Interviewer: A phenylalanine on a strand, flanked by helix residues, marks this site on a sensory transduction regulator from Bacillales.

The target is: MLPDLVHARHLAQLGLLKDILDETGLATNLLEKSEAIPLHVLMAGFQEDKKGRERFLHFSFLPLNDEEIGAIQLLQIYSTLPFHLQEGRRGEVASLLLEINTRLPIGHFGINEQNELHYRYVYSIPATSTFESEEVLEILSLFVYMCDMFAEHVELVASGEADAEQVIQALR

The starting antibody Fv is: VH: QVQLVQSGAEVKKPGASVKVSCKAFGYYFLFSTIHWVRQAPGQGLEWVGWIQVENEITKYAQKFQGRVTMTRDTSISTAYMELSRLRSDDTAVYYCARLARRESSKFLDVWGQGTMVTVSS VL: DIQMTQSPSSVSASVGDRVTIACRASQDISNYLNWYQQRPGKAPQLLIYAASTLHSGVPSRFSGSGSGTDFTLTINSLQPEDFATYYCQQEYSTPWTFGGGTKLEIK

Structure prediction before any mutation:
């Protein structure tokens, strides 16, 4: 359990991130920690994909034990992909994701316990620092670029339109 | 300060093409959507289309489909609109504008100064 | 395409007057309506979004109302800088469409 002061610091930092993102014109919503929401979460609506589906980014600070890890804070950047994993396709998608993930400079694609496809990156910052807007925006641009580079490949396999082997060969 | 700065006025003959630029300052251009809106002399505003900067996905009003191409160069934070096979009724001021969102609402919160394109023989 | 009809096309008024401008959509657009002000020789500027929400920095003498098909922009106690052309614009569906404009002139 984190001290109330740590949660307050995380909320303040997510508020700064919200201000940075609001200036870019993205829609944002800051959800404070509550009984139902264990950590403060900043949500941002993002540009449409080719099929007109809006995408969302979620930001939260991961809980760290300051006595064990005191030099850094961890910001999680998380995006659920705007399509479903079709029944029976988990094995094929998992094979594709292993190949894709070896090519990523940051983050990874994954499948959570609810069979939801996502892209996740954990960005570390010094415990005594706050956001530098240029740095965080460049990290976000790389995050979005990598996600967009592979999202269609993942969708083809997740939907059953192609097998993992076919898509892997096309990536080479 | 957030601003959009457009290229200068153009005089073209019918049948030619024009490419208008729109350079962004003071915000992170990659995450923006740029709309283009034109205004014929003494007339109202007409939507041409938009471009999403990050992935270059575009949408055009049907009357411009096949004649308009929107592109961008992220290395210099610049959006472009090219209109081909110009005719006299394409004479207008062309504006670029940045899309902003609040909850479910969308609007154009920052506009370029406009580029006059005159098509005459 | 959604047609946007503004009335009146022009209005003359004096400083201190109250002016009301109407905008009608050809179909229900909920509250997806914006208002822009355009001064002579300048680009448009956003005044109101979501039919009634003032954009940051817009004076409180401006207000918007309506939903569905009928919308109103009201300017209370006109100032010299308010003499401009006003456009409504729907963002309910593409293509985005603008009203024909209402020119507000000094009497």
């Amino acid at each position: 359990m984190l001290p109330d002061l740590v949660h307050a610091r995380h909320l303040a930092q997510l508020g700064l991130l919200k201000d940075i993102l609001d200036e870019t014109g993205l829609a944002t919503n800051l959800l404070e920690k509550s009984e139902a929401i264990p950590l403060h979460v900043l949500m941002a609506g993002f540009q449409e994909d080719k099929k007109g589906r809006e995408r969302f980014l979620h930001f939260s600070f991961l809980p760290l034990n300051d006595e064990e890890i005191g030099a850094i804070q961890l910001l999680q950047i998380y995006s659920t992909l705007p399509f479903h994993l079709q029944e029976g396709r988990r094995g094929e998608v998992a094979s594709l994701l292993l190949e894709i993930n070896t090519r990523l400079p940051i983050g990874h694609f994954g499948i959570n316990e609810q069979n939801e496809l996502h892209y996740r990156y954990v960005y570390s910052i010094p415990a005594t620092s706050t956001f530098e807007s240029e740095e965080v925006l460049e990290i976000l641009s790389l995050f979005v670029y990598m996600c967009d580079m592979f999202a269609e490949h993942v969708e083809l396999v997740a939907s059953g339109e192609a097998d993992a082997e076919q898509v892997i060969q096309a990536l080479r | 300060q957030v601003q959009l700065v457009q290229s200068g006025a153009e005089v073209k003959k019918p049948g030619a093409s024009v490419k208008v630029s729109c350079k962004a300052f003071g915000y992170y251009f990659l995450f923006s959507t740029i709309h283009w809106v034109r205004q014929a002399p003494g007339q109202g505003l007409e939507w041409v289309g938009w471009i999403q900067v990050e992935n270059e996905i575009t949408k055009y009003a049907q009357k411009f489909q096949g004649r308009v191409t929107m592109t961008r160069d992220t290395s210099i934070s610049t959006a472009y609109m090219e209109l081909s096979r110009l005719r006299s009724d394409d004479t207008a001021v062309y504006y670029c504008a940045r899309l902003a969102r609040r909850e479910s609402s969308k609007f154009l919160d920052v506009w370029g100064q406009g580029t006059m394109v005159t098509v005459s023989s | 395409d959604i047609q946007m009809t503004q009335s009146p096309s022009s209005v003359s008024a004096s400083v201190g007057d109250r002016v009301t401008i109407a905008c009608r959509a050809s179909q229900d657009i909920s509250n997806y309506l914006n208002w822009y002000q355009q001064r002579p020789g300048k680009a448009p500027q956003l005044l109101i979004y979501a039919a009634s929400t003032l954009h940051s920095g817009v004076p409180s003498r401006f207000s918007g109302s309506g939903s569905g098909t009928d919308f109103t922009l009201t300017i209370n106690s006109l100032q010299p800088e308010d003499f401009a052309t006003y456009y409504c614009q729907q963002e309910y569906s593409t293509p985005w469409t603008f009203g024909g404009g209402t020119k507000l002139e000094i009497k």

Designer: Every structure and binding effect here is a computed prediction, not a measurement. Numbering runs sequentially along each chain; H: and L: mark the heavy and light chains, and unprefixed residues are the target's.

Interviewer: H:L99N replaces a leucine that grazes Gly25. True or false: this mutant is predicted to bind less tightly than the start, our first reference.

Designer: True, and it has no reliable pose. So faint a contact doesn't explain the loss.

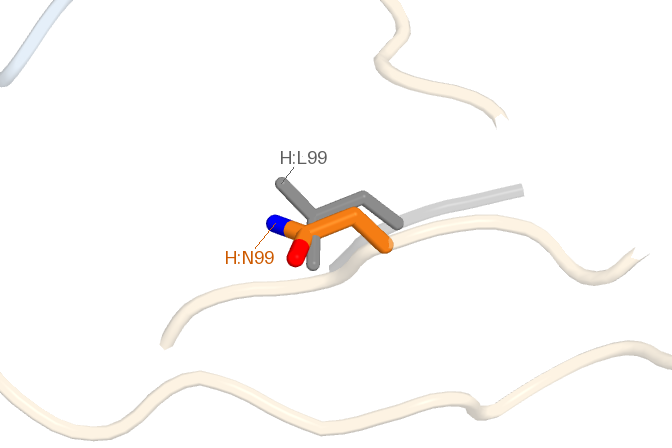
H:L99N, with the old side chain gray and the new orange; target residues, blue in close-ups, are too distant to appear. Throughout, dashed lines are the polar contacts of just the one model drawn; the text counts only contacts that most of the models share.

Interviewer: H:Glu54 rests on Val144, near the like-charged Asp148. Is H:E54H predicted to bind more tightly or more loosely?

Designer: Neither; about as well, so the reference stays. Histidine contacts Phe46 and Gln47 and hydrogen-bonds to Gln47 and Asp148, while H:Thr33 gains a bond to Gln47. The cost of burying polar groups may offset these gains.

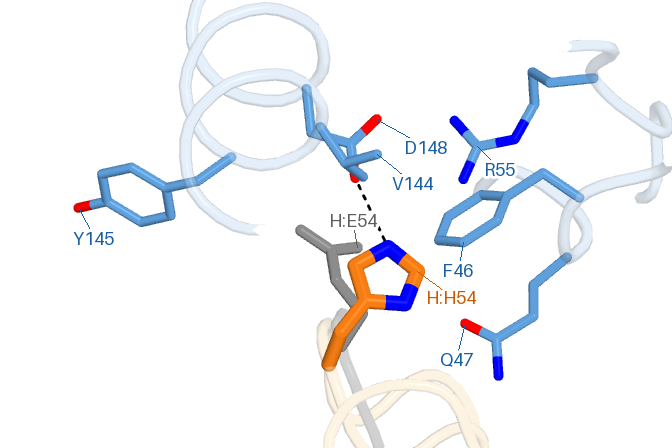
H:E54H beside Phe46, Gln47, Val144 and Asp148.

Interviewer: H:Asn55 hydrogen-bonds to the Glu48 backbone. How is predicted binding affected by H:N55Q?

Designer: Negatively, and the pose is uncertain. Glutamine keeps the amide, but its extra carbon probably overshoots a backbone partner held in a strand.

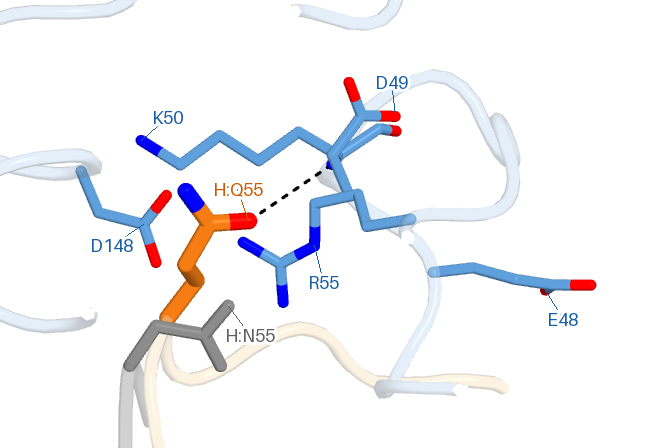
H:N55Q beside Glu48, Asp49 and Lys50.

Interviewer: H:Arg98 hydrogen-bonds to the Glu23 backbone. Explain what H:R98T does.

Designer: It impairs predicted binding and leaves no dependable model. Threonine is presumably too short to reach that backbone.

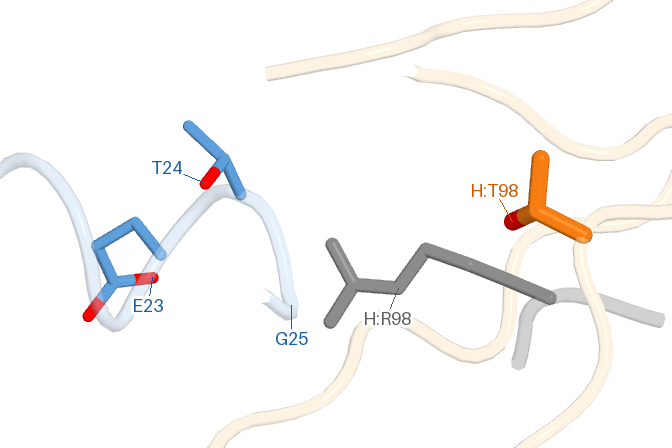
H:R98T near Glu23, Thr24 and Gly25.

Interviewer: H:E54T replaces the glutamate by Val144 and Asp148. True or false: modelled binding is weaker than the reference's.

Designer: True, with no trustworthy pose. Removing the charge is apparently insufficient, and a short side chain may sacrifice the Val144 contact.

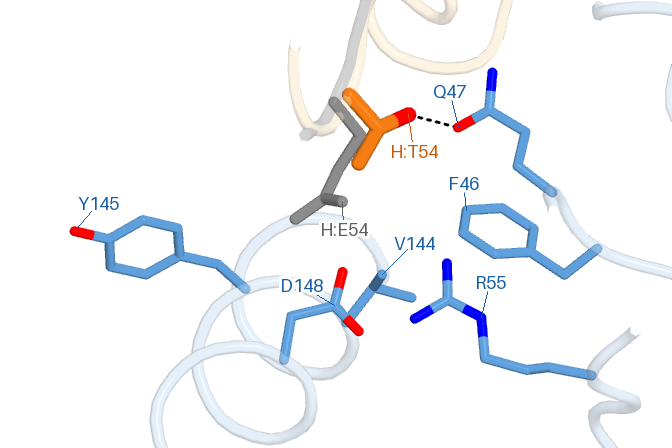
H:E54T beside Phe46, Val144 and Asp148.

Interviewer: H:Thr33 only brushes Gln47. Does H:T33Y bind more tightly or more loosely?

Designer: More loosely, by prediction, and its placement is unclear. There may be no room for a ring beside that strand.

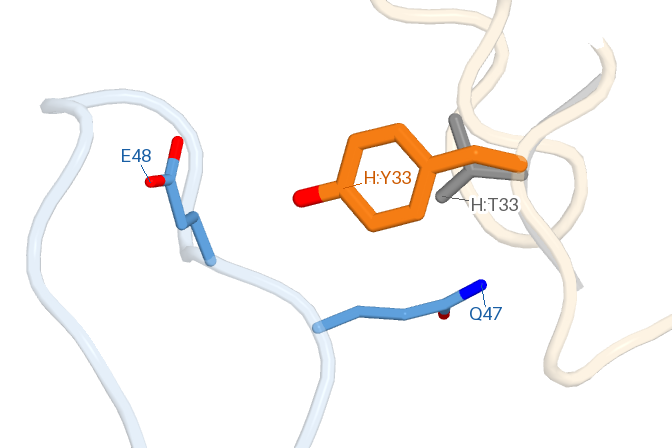
H:T33Y near Gln47 and Glu48.

Interviewer: H:Glu54 still sits against Val144, close to Asp148. How is predicted binding affected by H:E54F?

Designer: Positively, by a large margin, making this the reference. The ring lies against Phe46, Ser141, Val144 and Tyr145. It likely fills a mostly nonpolar patch between strand and helix while also removing the charge repulsion.

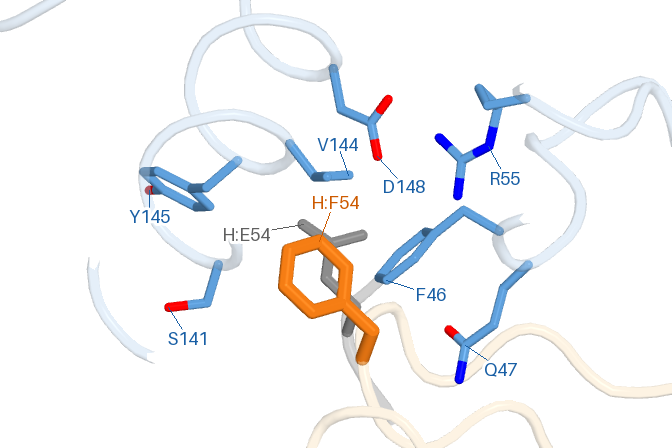
H:E54F among Phe46, Ser141, Val144 and Tyr145.

Interviewer: H:Phe31 nestles among Thr24, Leu26, Phe46, Leu137, Leu140 and Ser141, its backbone bonded to Gln47. Explain what H:F31Y does.

Designer: It severely impairs predicted binding, and no convincing pose emerges. Tyrosine adds only a hydroxyl, so this greasy pocket probably offers that group neither space nor a partner.

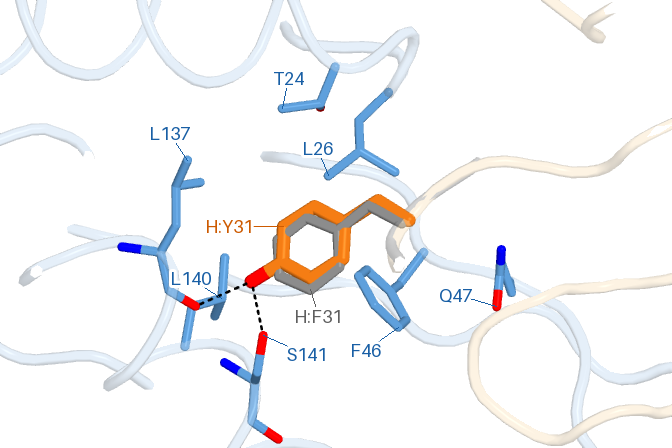
H:F31Y among Leu26, Phe46, Leu137 and Leu140.

Interviewer: H:Gln52 contacts Gln47 and Glu48, bonding to the latter's backbone, and H:Leu99 skims Gly25. True or false: H:Q52T with H:L99Y binds less tightly than the reference.

Designer: True, far less tightly in the prediction, with no settled pose. Threonine may miss the backbone bond, or tyrosine may crowd its loop; the effects can't be separated.

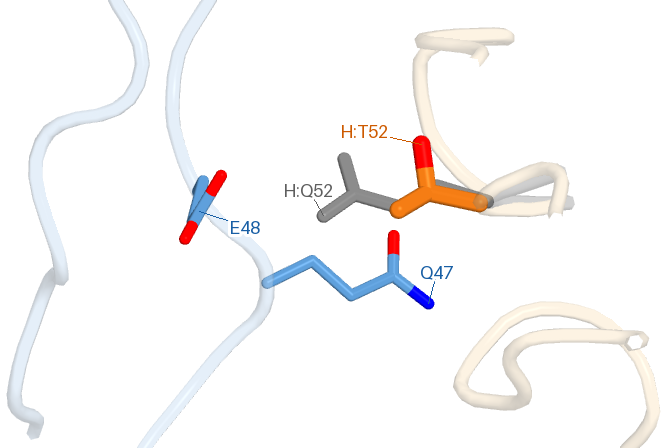
H:Q52T beside Gln47 and Glu48.

Interviewer: In the reference, H:Leu30 lightly touches Gln47 and Ser141. Is H:L30Y expected to bind more tightly or more loosely?

Designer: More loosely. Tyrosine settles on Ser141, while H:Phe54 trades Ser141 and Tyr145 for Gln47 and Asp148. The added ring seems to nudge its neighbour toward more polar surroundings.

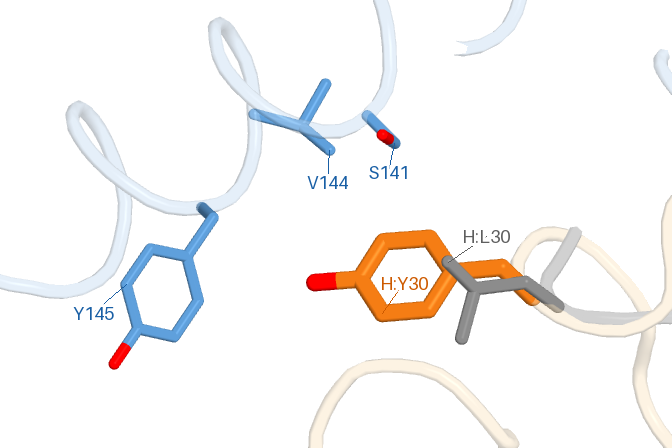
H:L30Y near Ser141, Val144 and Tyr145.

Interviewer: H:Trp50 scarcely meets Glu48. H:Arg101 bonds backbone to backbone with Gly25, rests on Ala27 and forms a salt bridge with the target's Glu54. How is predicted binding affected by H:W50K with H:R101K?

Designer: Positively, and both edits join the reference. H:Lys50 makes no lasting target contact, and H:Lys101 keeps all three interactions. The contacts don't explain the gain, and neither edit can take sole credit.

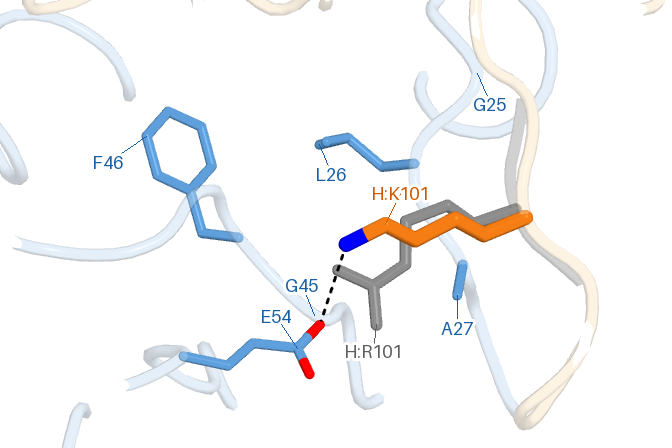
H:R101K beside the target's Gly25, Ala27 and Glu54.

Interviewer: H:Ser32 bonds through its backbone to Gln47, and H:Lys101 holds Gly25, Ala27 and Glu54. Explain what H:S32G with H:K101R does.

Designer: It impairs modelled binding. Both positions keep their contacts, but H:Gln52 loses its packing against Glu48. Glycine may loosen its loop, or arginine may fit less well; this pair doesn't settle which.

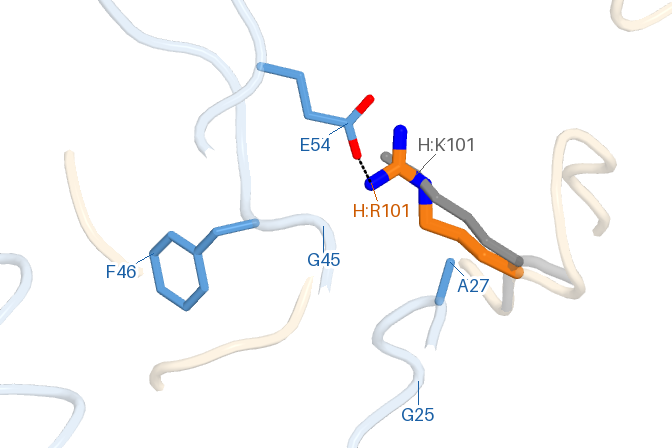
H:K101R beside the target's Gly25, Ala27 and Glu54.

Interviewer: H:Tyr27 grazes Glu23 and Thr24, as H:Glu103 does Ala27. True or false: H:Y27R with H:E103M is predicted to bind less tightly than the reference.

Designer: True. Arginine brushes Ser133 and Glu134 instead, and methionine still hardly reaches Ala27. H:Tyr28 gains Thr24, but H:Phe31 loses Leu26, so the pair may disturb that ring's seating.

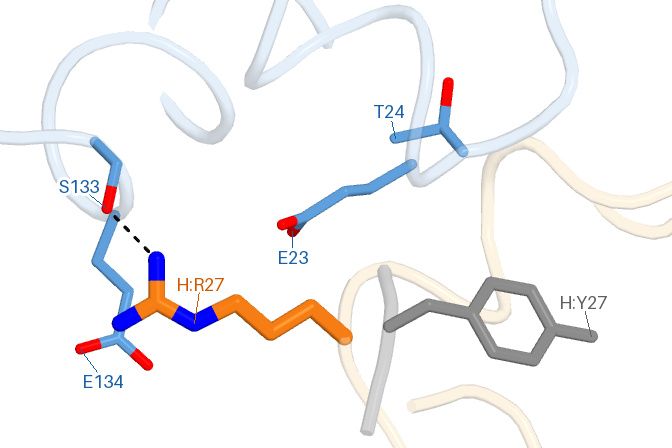
H:Y27R near Glu23, Thr24, Ser133 and Glu134.

Interviewer: H:Phe54 contacts Phe46, Ser141, Val144 and Tyr145, and in this reference its backbone bonds to Gln47. Does H:F54Q bind more tightly or more loosely?

Designer: More loosely, as computed. Glutamine keeps Val144 and hydrogen-bonds to Asp148, and H:Thr33 gains a bond to Gln47. Those bonds apparently can't replace the ring's broad packing.

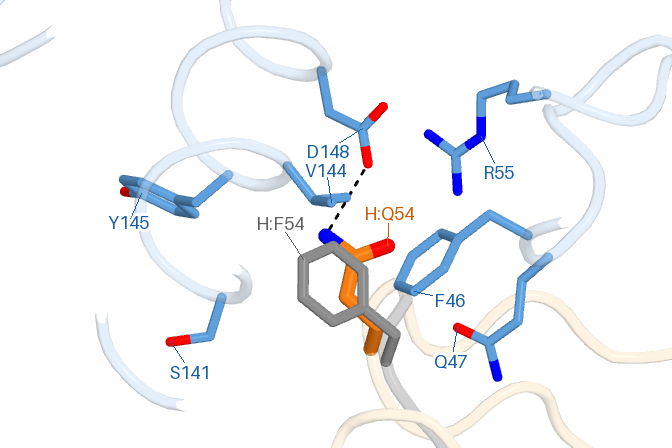
H:F54Q among Phe46, Val144, Tyr145 and Asp148.

Interviewer: H:F54L changes that same ring, set against Phe46 and the helix. How is predicted binding affected?

Designer: Very negatively. Leucine retains only Val144. It fares worse than even glutamine, suggesting that the ring's reach and flat shape matter beyond mere hydrophobicity.

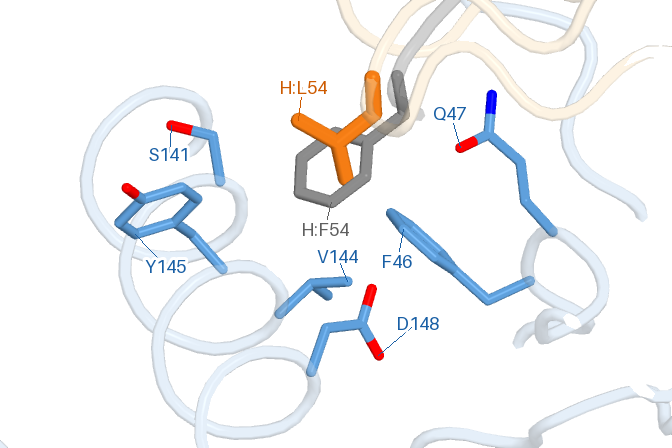
H:F54L among Phe46, Ser141, Val144 and Tyr145.

Interviewer: H:Ala100 makes only glancing contact with Gly25. Explain what H:A100M does.

Designer: It enhances predicted binding and is kept. Methionine lies against Gly25. Glycine has no side chain, so a long, flexible partner can plausibly cover the exposed backbone there.

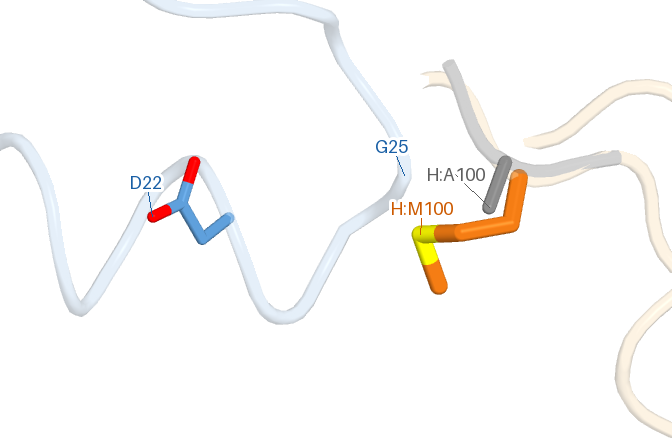
H:A100M near Asp22 and Gly25.

Interviewer: Which design comes out best overall?

Designer: The one carrying H:W50K, H:E54F, H:A100M and H:R101K. Its predicted binding is far better than the start's, and its interface is confidently modelled.

Its sequence is: VH: QVQLVQSGAEVKKPGASVKVSCKAFGYYFLFSTIHWVRQAPGQGLEWVGKIQVFNEITKYAQKFQGRVTMTRDTSISTAYMELSRLRSDDTAVYYCARLMKRESSKFLDVWGQGTMVTVSS VL: DIQMTQSPSSVSASVGDRVTIACRASQDISNYLNWYQQRPGKAPQLLIYAASTLHSGVPSRFSGSGSGTDFTLTINSLQPEDFATYYCQQEYSTPWTFGGGTKLEIK

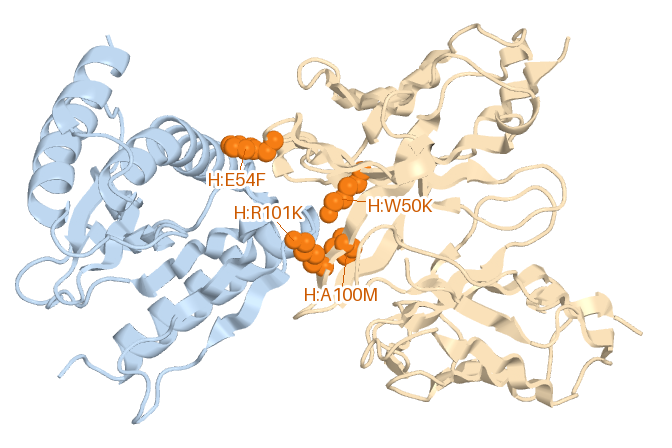
The final complex, with the target pale blue, the binder pale orange and side chains that differ from the start as orange spheres.

Interviewer: What does this target want from a binder?

Designer: The predictions favor a heavy-chain interface built on two phenylalanines, H:Phe31 and H:Phe54, each touching Phe46 and the neighbouring helix. H:Ser32, H:Gln52 and H:Asn55 hydrogen-bond along the strand at Gln47 and Glu48, while H:Tyr28 rests on Leu137 and H:Ile57 on Asp49 and Lys50.

Around Gly25, they favor methionine at H:100 and a positive side chain at H:101 reaching the target's Glu54, with lysine's advantage seen only alongside H:Lys50. They also favor keeping H:Arg98 and H:Leu99.

They disfavor tyrosine at H:30, H:31 or H:33, a longer amide at H:55, and polar or aliphatic substitutes for H:Phe54, even when these add hydrogen bonds.